Fitting a helical minibinder to an acidic surface

A surface rich in carboxylates poses a chemical problem for a binder. Charged groups are well solvated, so covering them costs energy unless they find new partners, and any nonpolar side chains among them need a close fit. The target here, a DUF3791 domain-containing protein from Clostridium tagluense, presents such a mixture on its helices and an intervening loop. All structures and binding outcomes below are model predictions, not measurements.

Target sequence: MEDRQYFLIWCIEAVKRIKGISGSRVYNKLKECDCLKFIIDNYEVIHSESEEYIVEDIVEFCKNRGVLFK

Starting binder, 92 residues: NKKLESIKEFLDLLEDRVKRLIKKGEPTKKEIDRLAKAVTAIMRQVEAKLKKKEEDDDDDDDDDELKKILKSLKKQARLIIRLLIKLSAKQQ

The binder meets the target with its first two helices. Each candidate adds one or two swaps to the best design so far and is compared with it. Swaps always refer to the binder.

The first candidate, Lys2Glu + Leu13Met, is favored by the calculation. Both swaps lie in helix 1. Lys2 only grazes the target, whereas Glu2 forms a salt bridge with target Lys37. Leu13 rests on target Glu60 and Phe61, and the longer, flexible methionine also reaches Phe38 and Asp57. Binder Arg17 gains a salt bridge to Glu60 as well. Either swap could be responsible, and both are carried forward.

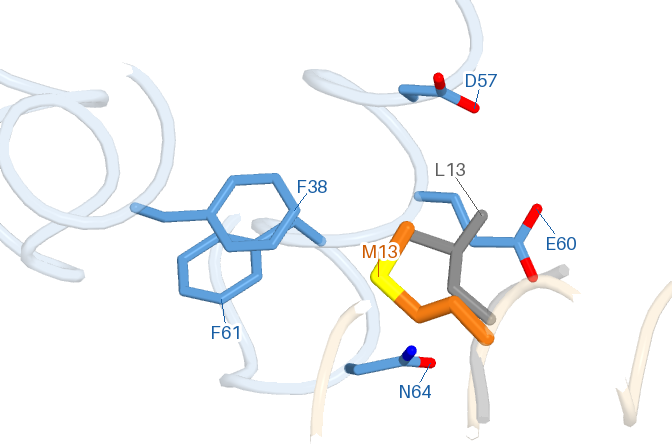
Leu13Met near target Phe38, Asp57, Glu60 and Phe61, with the old side chain gray, the new one orange and target residues blue. Only one of the repeated predictions is pictured each time, with dashes for its possible hydrogen bonds; the description keeps to bonds found in a majority of the models.

Phe10Leu + Arg34Tyr underperforms in silico. Phe10, in helix 1, lies against target Phe38, Asn42, Val45, Ile46 and Asp57, and the smaller leucine no longer reaches Ile46 or Asp57. In helix 2, tyrosine replaces Arg34's salt bridges to target Glu49 and Asp57 with packing and a hydrogen bond. Binder Lys30 and Ala41 lose their contacts too, suggesting a wider loosening. Neither swap is kept.

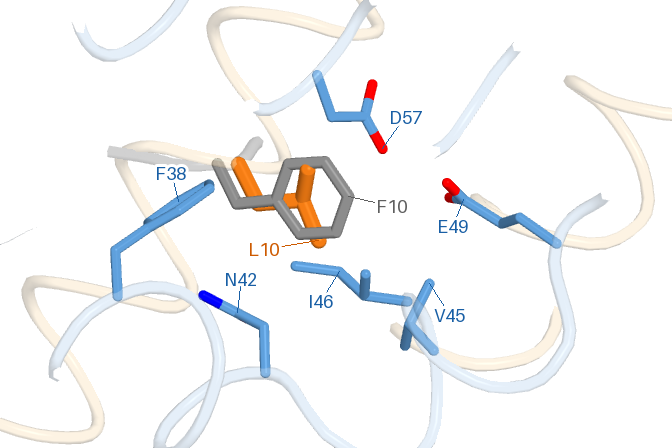
Phe10Leu among target Phe38, Asn42, Val45, Ile46 and Asp57.

Glu2Leu + Ala41Tyr is strongly disfavored by the calculation. The model cannot place this binder reliably, so there are no new contacts to read. Leucine cannot keep the salt bridge to target Lys37, and a rigid ring may fit poorly where Ala41, in helix 2, meets target Val45. Both explanations are conjecture.

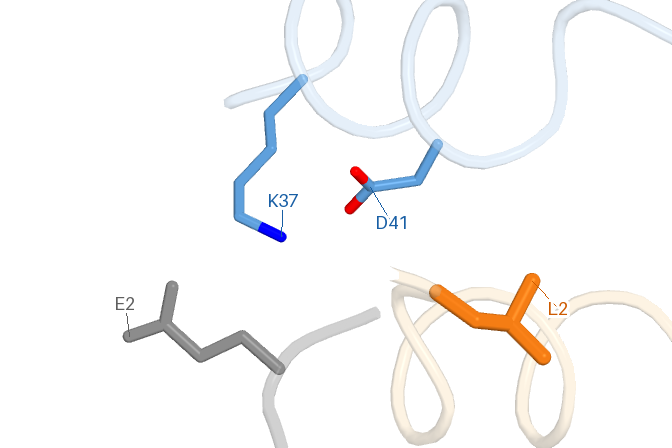
Glu2Leu overlaid on the earlier design's pose, beside target Lys37 and Asp41.

Arg34Tyr + Gln45Ile leaves the prediction about level. Tyr34 again gives up the arginine's salt bridges, packing against target Glu49 and Tyr53 and hydrogen bonding to Asp57. Further along helix 2, Ile45 settles against target Glu44, which the glutamine only brushes. The swaps may each be neutral or may cancel, and the best design so far stands.

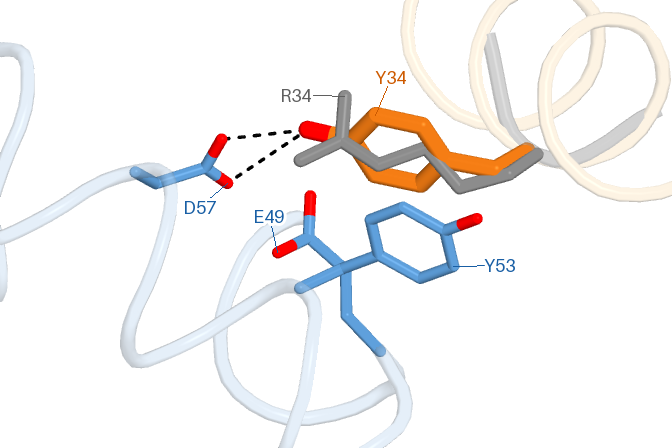
Arg34Tyr with target Glu49, Tyr53 and Asp57.

Lys30Leu + Glu31Gln, in helix 2, is predicted to destabilize the complex. Lys30 pairs with target Glu52 and leans on Tyr53, while leucine holds no lasting contact. Position 31 hardly reaches Tyr53 with either side chain. The lost charge pair is the likelier cause, although binder Arg34 also loses its hydrogen bond to the Tyr53 backbone.

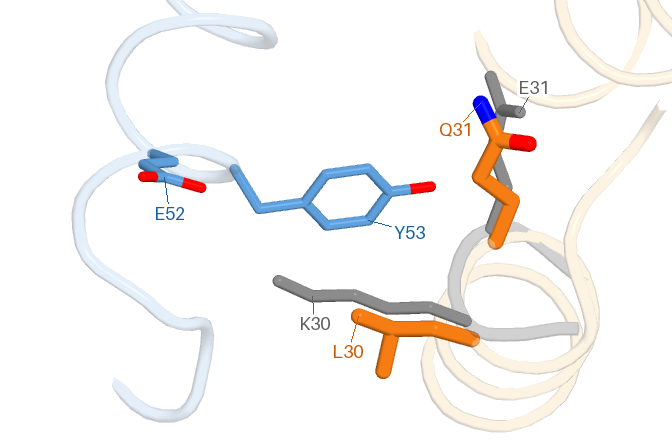
Lys30Leu + Glu31Gln beside target Glu52 and Tyr53.

Phe10Leu + Ala89Lys is far inferior by the score. Position 89, in helix 3, stays clear of the target before and after. Leu10 again falls short of target Ile46 and Asp57. Binder Glu2, Lys3 and Ser6 lose contacts while Arg17 picks up target Glu49 and Tyr53, as though helix 1 has shifted. Suspicion falls on the leucine, common to two disfavored candidates.

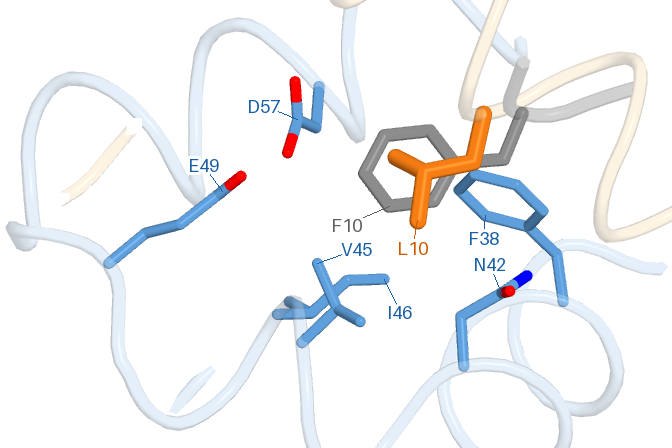
Phe10Leu with target Phe38, Asn42, Val45, Ile46 and Asp57.

Phe10Asn, on its own, is expected to reduce affinity sharply. No dependable binding arrangement emerges. Asparagine is small and polar, a poor substitute for a ring lying against target Phe38, Val45 and Ile46. Taken with the leucine candidates, this suggests that the patch needs a large nonpolar surface to cover it.

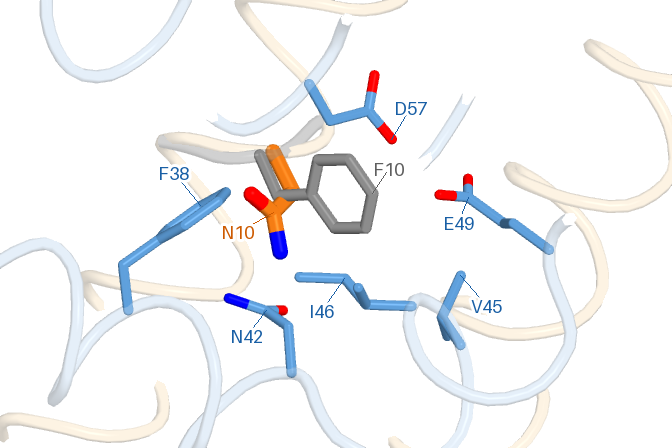
Phe10Asn overlaid on the earlier design's pose, near target Phe38, Val45 and Ile46.

The calculation heavily disfavors Glu9Gly + Arg34Asn. The binder's position becomes uncertain. Glu9, in helix 1, normally lies on target Phe61 and forms a salt bridge with Arg65; glycine can do neither and tends to weaken helices. Asparagine at 34 has less reach toward target Glu49 and Asp57 than arginine or tyrosine. The two effects cannot be separated.

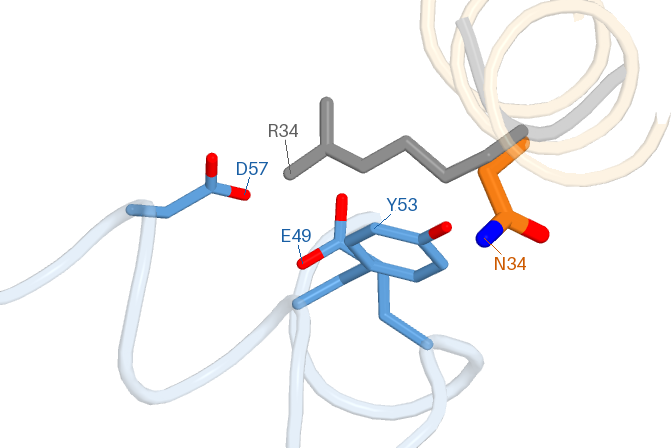
Arg34Asn overlaid on the earlier design's pose, with target Glu49, Tyr53 and Asp57.

Glu31Asp makes no appreciable difference in silico. The shorter aspartate forms a hydrogen bond with target Tyr53, which glutamate scarcely contacts. An exposed hydrogen bond often does little more than replace one to water, which may be the case here. The swap is not retained.

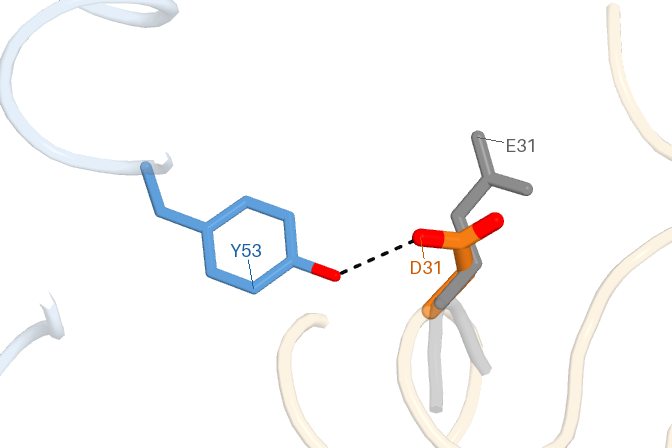
Glu31Asp next to target Tyr53.

Lys3Leu + Ser6Gly is predicted to destabilize the complex severely. The model finds no trustworthy placement. In the best design so far, both helix 1 residues lie against target Asp41, and Ser6 hydrogen bonds to it and, through a backbone group, to Asn42. The swaps remove a positive charge and a hydroxyl beside that carboxylate, and glycine may also fray the helix.

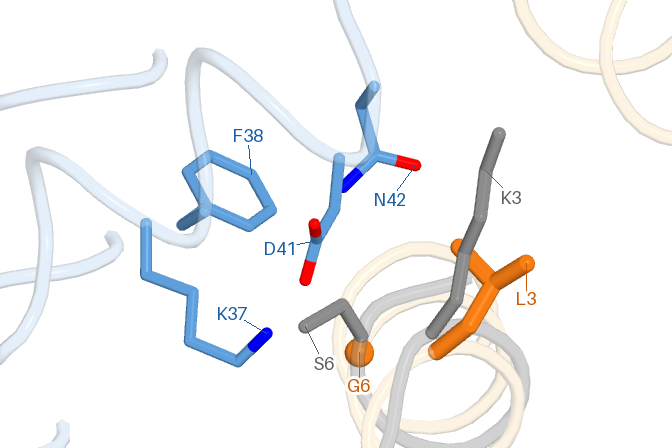
Lys3Leu + Ser6Gly near target Lys37, Phe38, Asp41 and Asn42.

With Lys3Arg, the score is essentially unchanged. Arginine lies against target Asp41 as lysine does, preserving the positive charge and long aliphatic stem. Elsewhere, binder Glu31 comes close to the like-charged target Glu56. The two basic residues appear interchangeable here, and Lys3 stays.

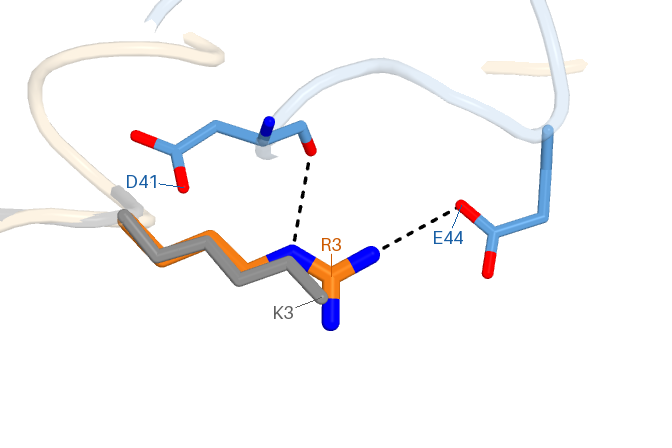
Lys3Arg beside target Asp41 and Glu44.

Lys30Tyr + Gln45Tyr is inferior by the score. Tyr30 still packs against target Tyr53 and makes hydrogen bonds to Ser50 and Glu52, but the salt bridge is gone. Tyr45 finds no consistent partner. Both neutral replacements for Lys30 have now appeared in disfavored candidates, which points to its charge, although neither was tested alone.

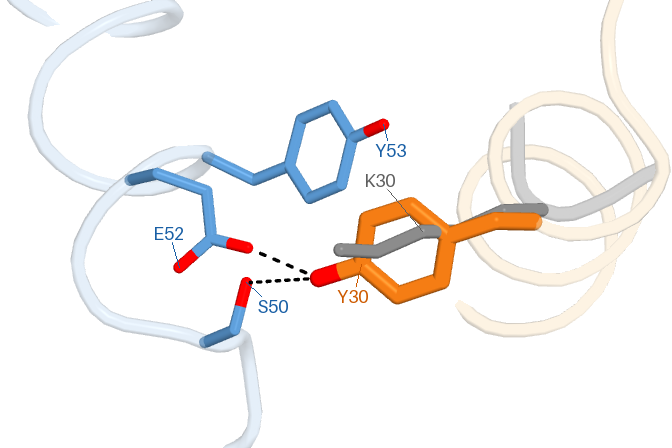
Lys30Tyr with target Ser50, Glu52 and Tyr53.

Arg34Phe + Ala41Asn underperforms badly in silico. The predicted complex is too uncertain to inspect. Phenylalanine has neither arginine's charge nor tyrosine's hydroxyl, so it could leave target Asp57 covered without a polar partner. Asparagine would also put a short polar group against target Val45. Either change might account for the result.

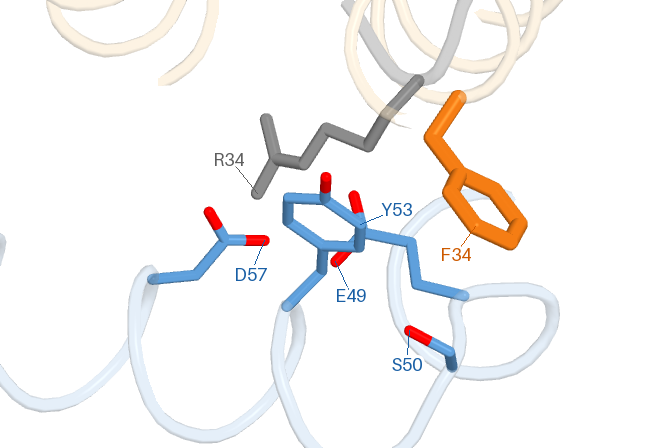
Arg34Phe near target Glu49, Ser50, Tyr53 and Asp57.

Glu31Asp + Ala41Lys is expected to enhance affinity. Asp31 again hydrogen bonds to target Tyr53, and Lys41 keeps the alanine's packing on target Val45. Binder Arg34 gains a salt bridge to Glu56 and loses its bond to the Tyr53 backbone. Because Glu31Asp alone was neutral, the gain probably comes from the lysine, by itself or with Asp31. Its flexible stem can cover the valine while bringing positive charge to an acidic region. Both swaps join the best design so far.

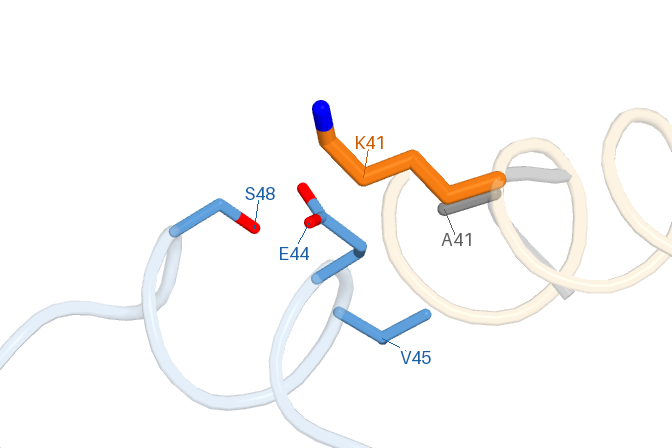
Ala41Lys beside target Glu44, Val45 and Ser48.

Glu2Asp + Ser6Leu is predicted to reduce affinity greatly. Asp2 only skims target Lys37, where the longer glutamate packs. Leu6 spreads over target Lys37, Phe38, Asp41 and Phe61 but forfeits the serine's hydrogen bonds, and binder Arg34 loses its salt bridges. The added bulk may displace the binder, so broader packing at one position need not help the whole interface.

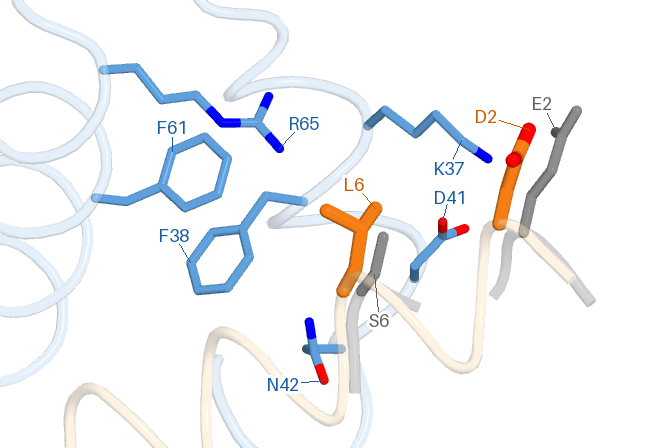
Glu2Asp + Ser6Leu with target Lys37, Phe38, Asp41, Asn42 and Phe61.

Ala38Val + Leu70Ala is disfavored by the calculation. In helix 2, valine presses on target Val45 and Glu49, which alanine only approaches. Binder Ser6, Met13 and Arg34 each lose some contact. Position 70, in helix 3, is away from the target, though trimming a leucine could weaken the binder's own fold. Crowding at 38 is equally plausible.

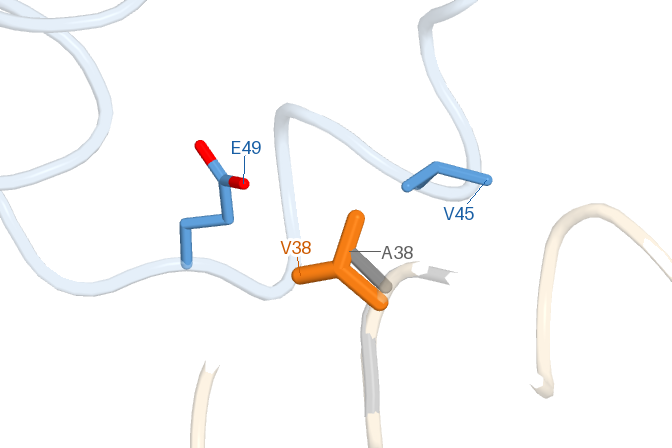
Ala38Val facing target Val45 and Glu49.

Gln45Ile + Ile85Lys outperforms the best design so far in silico. Ile45 packs on target Glu44, as it did earlier, while position 85 in helix 3 has no stable target contact with either residue. Extra packing or a more positive overall charge might help, but the contacts do not settle the matter. Both swaps are kept.

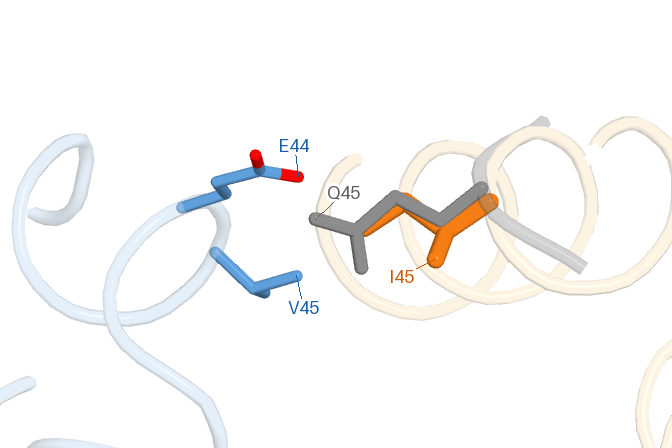
Gln45Ile beside target Glu44 and Val45.

Ala38Met is predicted to destabilize the complex markedly. Like valine, methionine packs against target Val45 and Glu49. Meanwhile, binder Ser6 loses its backbone hydrogen bond with target Asn42, Met13 leaves Phe38, and Lys30 leaves Tyr53. This swap stands alone, so the loss belongs to position 38, where anything larger than alanine may wedge the surfaces apart.

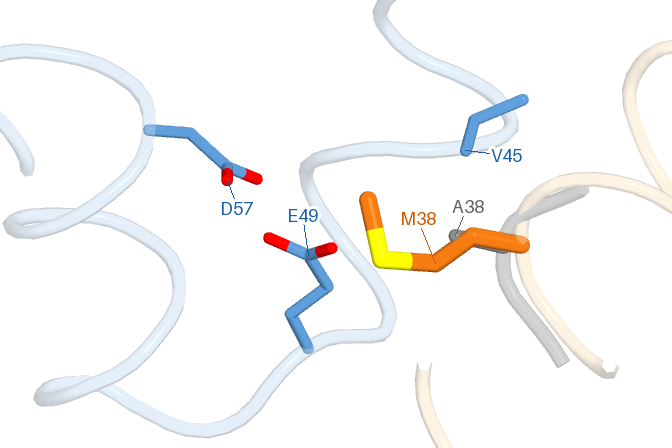
Ala38Met with target Val45, Glu49 and Asp57.

Arg34Tyr, now by itself, is superior by the score. The arginine's salt bridges to target Glu49, Glu56 and Asp57 give way to a ring that packs against Glu49, Tyr53 and Asp57 and hydrogen bonds to Asp57. Binder Asp31 draws closer to Tyr53, Ser6 moves its hydrogen bond from target Asp41 to Asn42, and Met13 loses Phe38. The same swap brought no net gain in earlier pairings, so context seems to matter. Binder Lys37 and Lys41 both pair with Glu49 in this model, perhaps making the arginine's charge dispensable. The swap is kept.

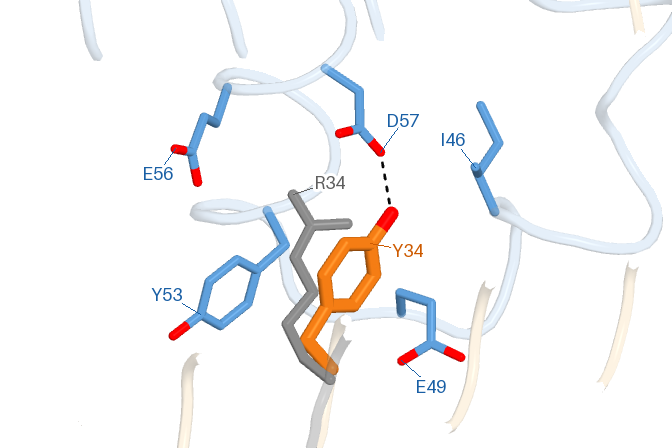
Arg34Tyr among target Ile46, Glu49, Tyr53, Glu56 and Asp57.

This candidate is the overall best, carrying Lys2Glu + Leu13Met + Glu31Asp + Arg34Tyr + Ala41Lys + Gln45Ile + Ile85Lys. It is far superior to the start by the score, and its interface is modelled with confidence.

Final binder: NEKLESIKEFLDMLEDRVKRLIKKGEPTKKDIDYLAKAVTKIMRIVEAKLKKKEEDDDDDDDDDELKKILKSLKKQARLIIRLLKKLSAKQQ

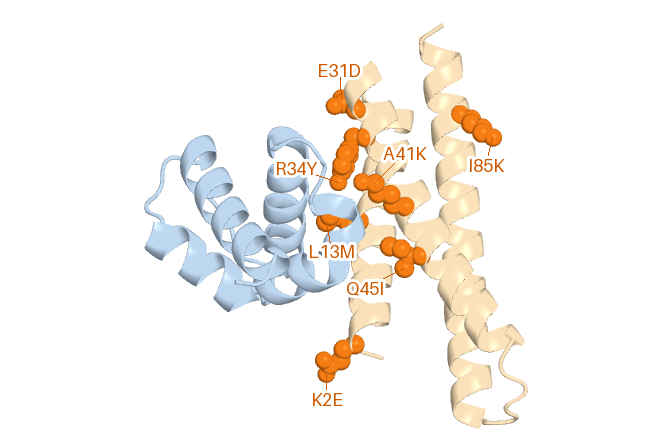
The final complex, with the target pale blue, the binder pale orange and side chains that differ from the start as orange spheres.

The predictions favor a nonpolar center surrounded by matched charges. Binder Phe10 covers target Phe38, Val45 and Ile46, with Met13 on target Phe61 and Ile42 on Val45. Position 34 does best with a long side chain that can bond to target Asp57, here a tyrosine that also packs on Tyr53. Around this center, binder Arg17, Arg20, Lys30, Lys37 and Lys41 meet the target's carboxylates, a basic residue at 3 lies against target Asp41, and binder Glu2 and Glu9 face target Lys37 and Arg65.

The calculations also favor a small hydroxyl side chain at binder position 6 and alanine at 38. The clearest changes to avoid are a small polar residue at 10 and added bulk at 38. Paired swaps argue, less directly, against leucine at 10, removing the charge at 30, glycine in helix 1, and a residue at 34 that cannot offer Asp57 a hydrogen bond.